# Substitutions in a nanobody against a DUF6894 domain-containing protein

The target was a DUF6894 domain-containing protein from Alphaproteobacteria: MGRFYFHVRAGDEITLDEEGTELPDLSAAEDEAVLAARELLAEAIKSGTPEVSEVLVIADEVGRPLSTVPLETVLPRFLKK

The starting binder was a nanobody (VHH): QVQLVESGGGLVQPGGSLRLSCVASGFSSSGITILGMGWFRQAPGKEREGLSLINTGRRVVTSYSDSVKGRFTISRDNAKNTVYLQMNSLKPEDTAVYYCVAYAVGGDDPEEYWGQGTQVTVSS

Computed backbone of the complex, before any changes:
């Protein structure tokens, strides 16, 4: 178990996750980040946003980045053409 | 340009104390967000050893290696972009170069930034 923080970076701006989420391990945190990325991407599609540049950054309690999930990497392959 | 600058090192007797400082500059103007900062050290002939980390969020979270827990205290002053390491009860085995580190994001990949190091010598 660990507490993971899911920050959202868009361009030069970052939205910090001040709460964090208790999850079993980094693999679980990455799964949660993919789900969150899909939700953000769905909102971007509904809004007609022409490009998606956000990146989810997974960090630990002391601010060490553990992994990243760019929103563009969770697009279904048929939409990347 | 991004920079971490350590200060406060020097020569001290066993049992003494030192306070190290690390000032971060150029990060926000370069579009780089620091998520955490901390201290490492490297003694002659040894591998670099992590000592302490502190986050930059509103709720302060710290960590310590077992080798320094109880003797060293990390703290920060966000208004000055500065992190400190208060070192008490110093021992000869604490003799090393002490490095400031910052964990940050400024693109798609996380990055580590390191200072030049400051020498701490604990000797009679």

The site comprised target strands and adjoining loops, notably E61 to P65. In the binder's CDR1, T33 lay against target I14, and L35 against target H7 and G63. CDR2 met target E18, E61 and V62, while CDR3 covered target R9, V57, R64, P65 and T68.

All structures and effects on binding were computed, not measured. Each mutant was built from and compared with the incumbent, the best design up to that point. Numbering is sequential along each chain, and residues belong to the binder unless marked as the target's.

## D108H

D108H was predicted to be harmless but brought no gain, so it was not kept. The CDR3 aspartate had grazed target R9, V55 and T68, and histidine still grazed V55 and T68. The negative charge apparently contributed little at this loose contact.

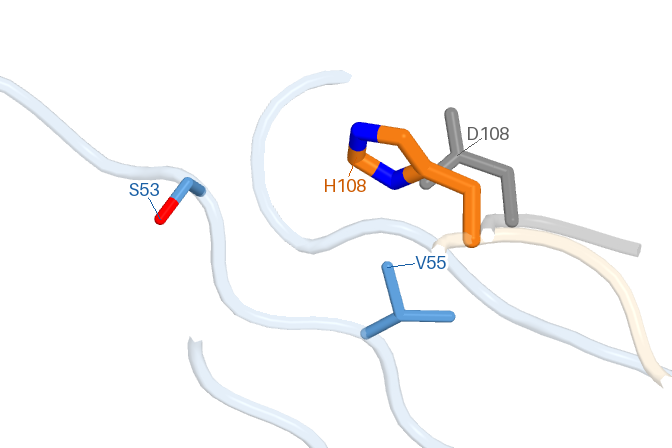
D108H near target S53 and V55, with the old side chain in gray, the new one in orange and target residues in blue. Each close-up shows one of several predicted models, with close polar atoms joined by dashes; the description keeps to bonds found in a majority of the models.

## A104F

The A104F mutant was expected to be a weaker binder and was set aside. This CDR3 alanine had no stable contact with the target, and phenylalanine only brushed target P65. The ring may have crowded its own loop while burying little target surface.

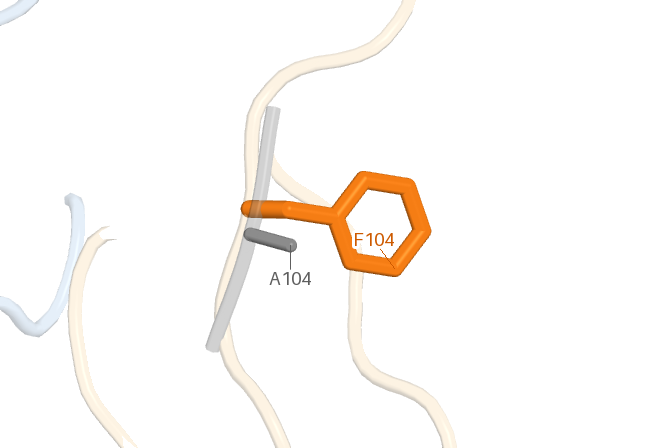
A104F, with no target residue close enough to be drawn.

## L35Y, I54L and T62V

Together, L35Y, I54L and T62V were predicted to be very harmful. L35 had rested against target H7 and G63, whereas I54 and T62 in CDR2 only skimmed target V62. The mutant could not be placed reliably on the target. Tyrosine may have been too large for the leucine's space, but no substitution could be blamed individually.

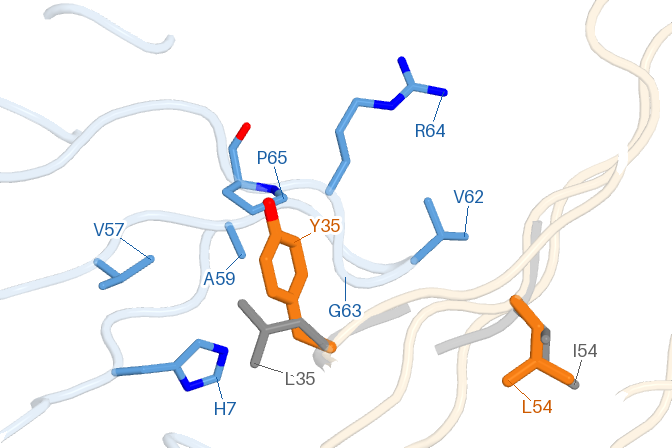
L35Y and I54L laid onto the earlier design's pose, near target H7, V57 and V62 to P65.

## Y103K

Y103K left predicted binding about the same and was not adopted. The CDR3 tyrosine had lain against target R64 and P65, which lysine touched only lightly. Meanwhile, L53 gained packing with target R64, and V105 with target P65, possibly offsetting the loss of the ring.

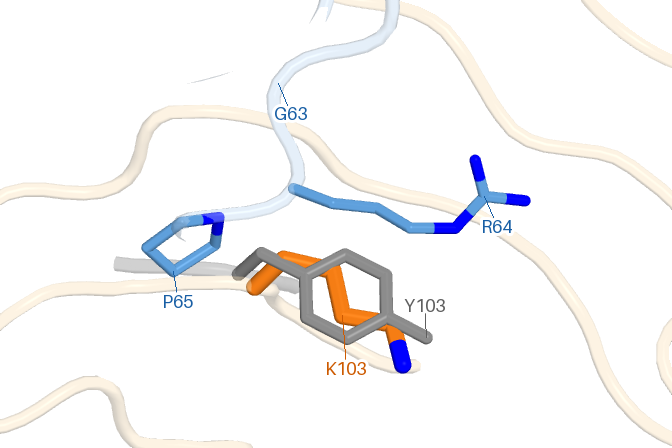
Y103K beside target G63, R64 and P65.

## V61R

V61R was predicted to be helpful, and the mutant became the incumbent. In CDR2, valine had simply leaned on target E61. Arginine kept that contact, reached target Y5, hydrogen-bonded to the backbone of target E18 and E61, and formed a salt bridge with target E18. A long, positive hydrogen-bond donor plausibly suited this acidic patch.

Elsewhere, backbone hydrogen bonds appeared between G31 and target R9 and between R59 and target E18, and D108 settled against target P70. N55 lost its bond to the backbone of target E61.

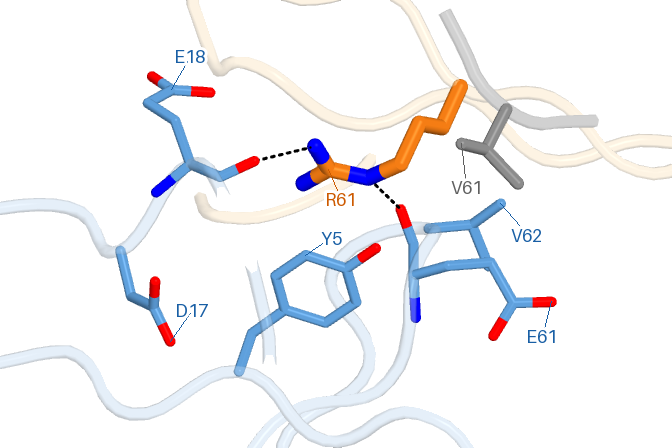
V61R among target Y5, D17, E18, E61 and V62.

## T62F

With T62F, the nanobody was expected to be a much weaker binder. Threonine had made glancing contact with target V62, and phenylalanine did little more, grazing target E61 and V62. R61 even gained a hydrogen bond to target Y5, so the contacts did not explain the decline.

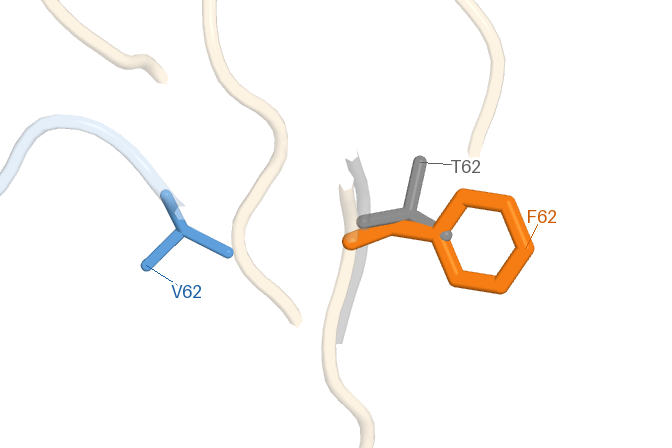
T62F beside target V62.

## L53I

L53I was predicted to be neutral, and leucine was retained. Both isomers packed against target V62 and R64, suggesting that this hydrophobic CDR2 contact tolerated a change in branching. P110 gained packing with target T68, while Y103 lost it with target P65.

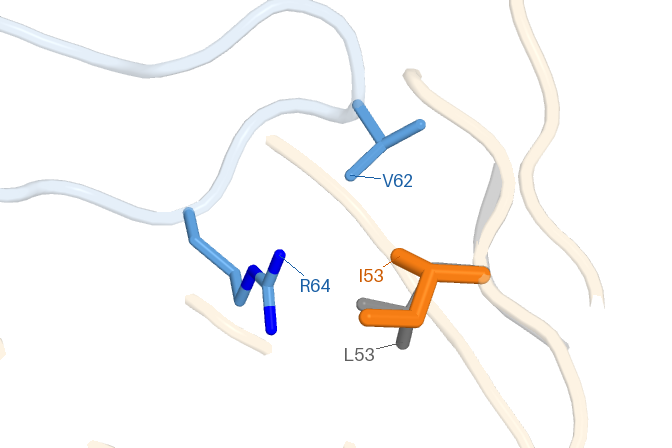
L53I beside target V62 and R64.

## G36N

G36N was predicted to be strongly harmful. The CDR1 glycine had scarcely reached target V62 and G63, whereas asparagine hydrogen-bonded to the backbone of target V62 and pressed against target G63 and R64. L35 shifted from target G63 to P65, and P110 met target T68.

In CDR2, however, R59 lost its backbone hydrogen bond with target E18, and R61 its bond to the backbone of target E61. Accommodating the amide may have displaced the neighbouring part of the interface.

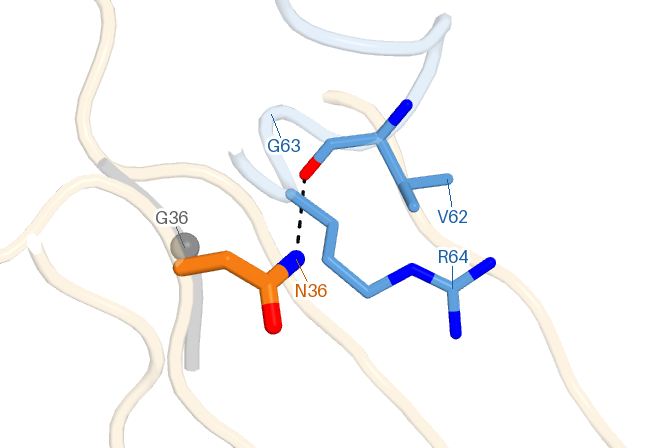
G36N beside target V62, G63 and R64.

## I32E, L35I and V105Y

The mutant combining I32E, L35I and V105Y was expected to be a far weaker binder. Previously, I32 had brushed target R9, L35 had met target H7 and G63, and V105 had sat against target V57. No dependable binding arrangement emerged. Reshaping the aliphatic contacts may have spoiled the fit, although the added charge could also have contributed.

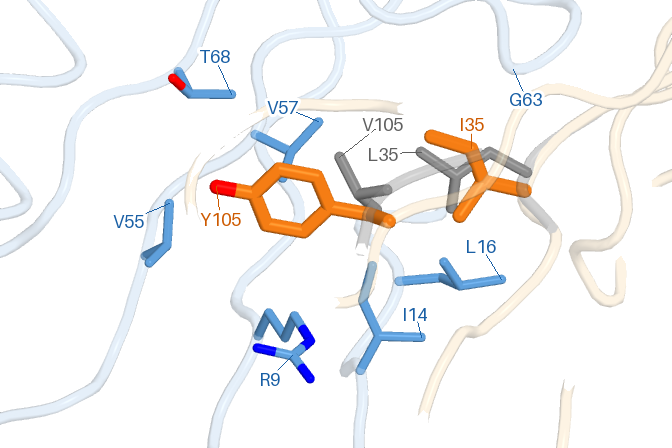
L35I and V105Y, with target residues including R9, I14, V57 and G63.

## L35I, G36I and R61H

A large loss of binding was predicted for L35I, G36I and R61H together. The mutant's position on the target was uncertain. Histidine, shorter and mostly uncharged, was unlikely to replace arginine's bonds to target E18 and E61, and the adjacent isoleucines may have crowded the target loop around G63. These effects could not be separated.

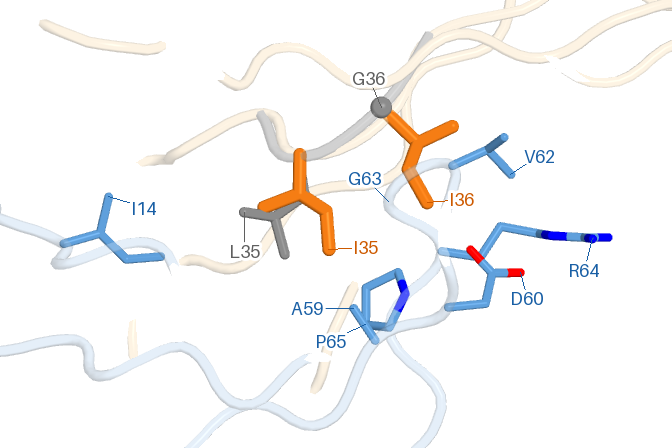
L35I and G36I laid onto the earlier design's pose, near target I14 and V62 to P65.

## G57K

G57K was predicted to be very harmful. The CDR2 glycine had lain just within reach of target L16 and E18, and the lysine mutant had no reliable modelled placement. Although a nearby glutamate might attract lysine, this loop may have needed glycine's small size or backbone freedom.

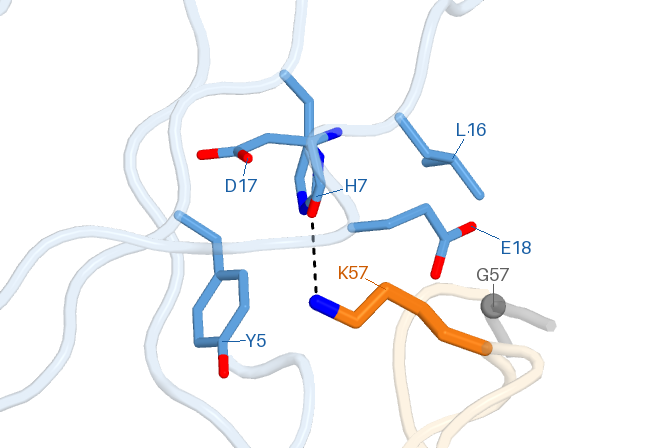
G57K near target Y5, H7, L16, D17 and E18.

## G106W

G106W was expected to be harmless, though no improvement, and was not kept. Glycine and tryptophan alike only grazed target R9. This CDR3 position seemed to offer room for a large ring but little surface for it to cover.

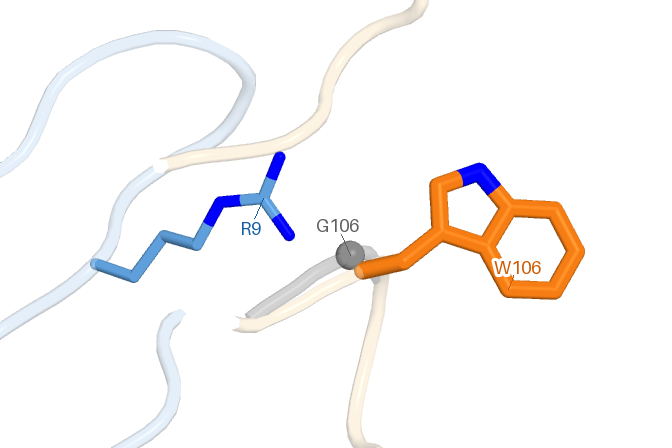
G106W beside target R9.

## G57Y, R61A and Y103F

Combining G57Y, R61A and Y103F gave a much weaker predicted binder. Y57 added packing against target H7 and L16, and F103 preserved the contacts with target R64 and P65. A61 still touched target E61 but lacked arginine's hydrogen bonds, salt bridge and contact with target Y5. R59 also lost its bond with target E18, and D108 its packing with target P70. The lost polar network was a plausible cause, as was the replacement of G57.

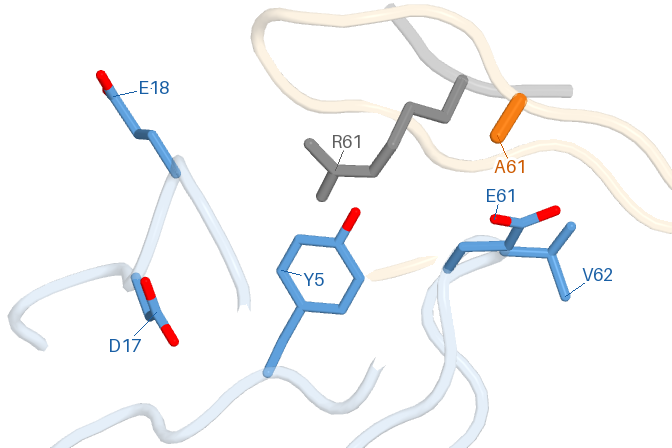
R61A among target Y5, D17, E18, E61 and V62.

## L35Y, G57I and V105E

The set L35Y, G57I and V105E was predicted to be highly harmful. No trustworthy complex was obtained, leaving the new contacts unknown. Possible liabilities were extra bulk near target H7 and G63, a branched residue replacing the CDR2 glycine, and a charge facing hydrophobic target V57.

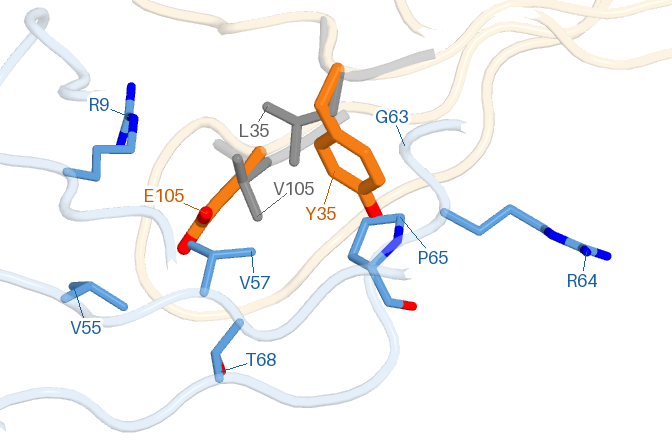
L35Y and V105E laid onto the earlier design's pose, near target R9, V57, G63 and P65.

## G36S

The G36S mutant was expected to be a stronger binder and replaced the incumbent. Where glycine had made only faint contact, serine hydrogen-bonded to the backbone of target V62 and fitted against target G63 and R64. L35 moved from target G63 to P65, and P110 gained target T68.

Asparagine had produced the same gains, but serine did so without costing the hydrogen bonds of R59 and R61. The position therefore appeared to reward a donor only if it was small.

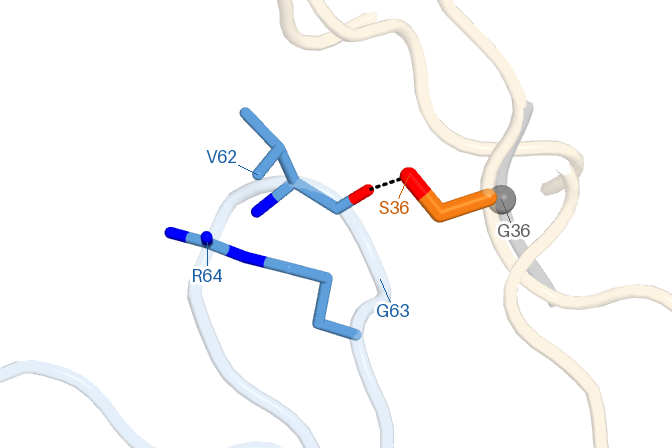
G36S beside target V62, G63 and R64.

## T33S, R59K and P110M

T33S, R59K and P110M were jointly predicted to be helpful, and all were carried forward. S33 stayed against target I14 and added a hydrogen bond to target R9. K59 preserved the backbone bond with target E18. In CDR3, proline had covered target P65 and T68, whereas the longer, flexible methionine lay along target P65, L66 and S67. R61 also gained a hydrogen bond to target Y5. Either the new bonds or the methionine packing could have helped, and no substitution was tested alone.

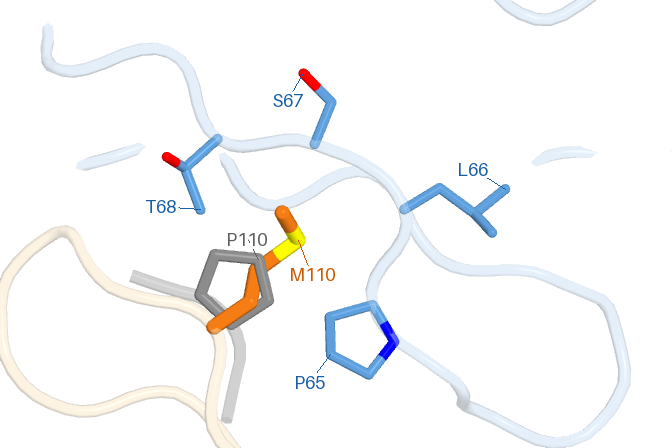
P110M beside target P65, L66, S67 and T68.

## G106W

On the updated incumbent, G106W was again predicted to be neutral, and glycine stayed. Both residues remained in marginal contact with target R9, consistent with a position at the rim of the interface.

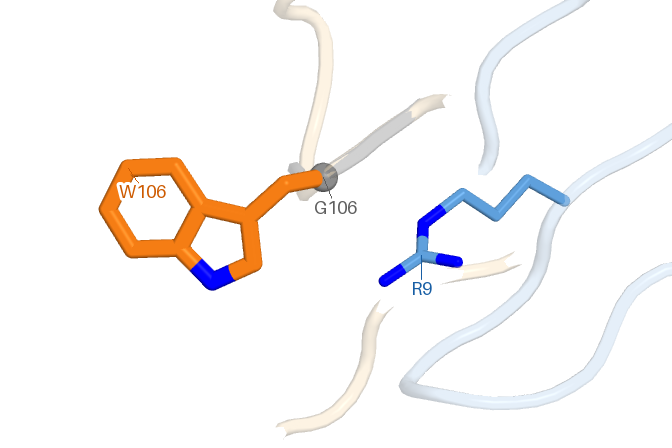
G106W near target R9.

## The final design and the target's preferences

The best design carried T33S, G36S, R59K, V61R and P110M. Its interface was modelled with confidence, and it was expected to be a far stronger binder than the starting nanobody.

Final sequence: QVQLVESGGGLVQPGGSLRLSCVASGFSSSGISILSMGWFRQAPGKEREGLSLINTGRKVRTSYSDSVKGRFTISRDNAKNTVYLQMNSLKPEDTAVYYCVAYAVGGDDMEEYWGQGTQVTVSS

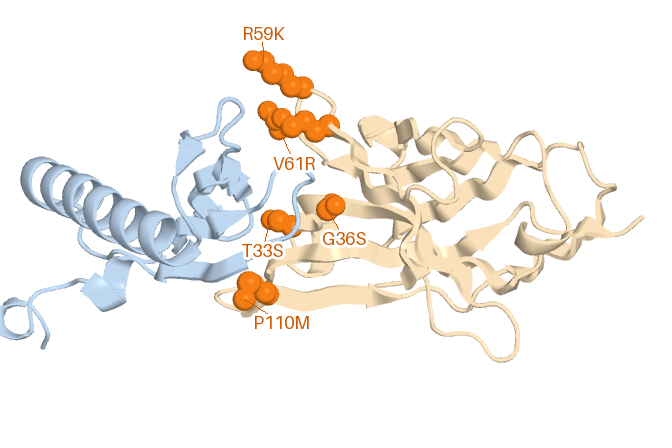
The final complex, with the target in pale blue, the binder in pale orange and side chains that differ from the start as orange spheres.

The predictions most clearly favored arginine at binder position 61, facing target Y5 and E61, and serine at 36, bonded to the backbone of target V62. The arginine's salt bridge with target E18 was not evident in the final model, so reach and hydrogen bonding may have mattered as much as charge.

Around these, the favored design placed hydrophobic side chains on the target's strands and loop: L35 on target H7 and P65, L53 on target V62, V105 on target V57 and P65, and M110 along target P65 to S67. The small hydroxyl side chain of S33 and the backbones of G31 and G107 engaged target R9, while the backbones of R58 and K59 held target E18. Binder positions 53, 103, 106 and 108 tolerated the single substitutions tried, although D108 ended near the like charge of target E72.

The predictions argued against asparagine at 36, lysine in place of G57, and phenylalanine at 62 or 104. Other replacements of G57, and those of L35 and V105, also fared badly but were tested only in combinations. Overall, added contacts were favored when they fitted the surrounding interface, and extra bulk alone brought no predicted benefit.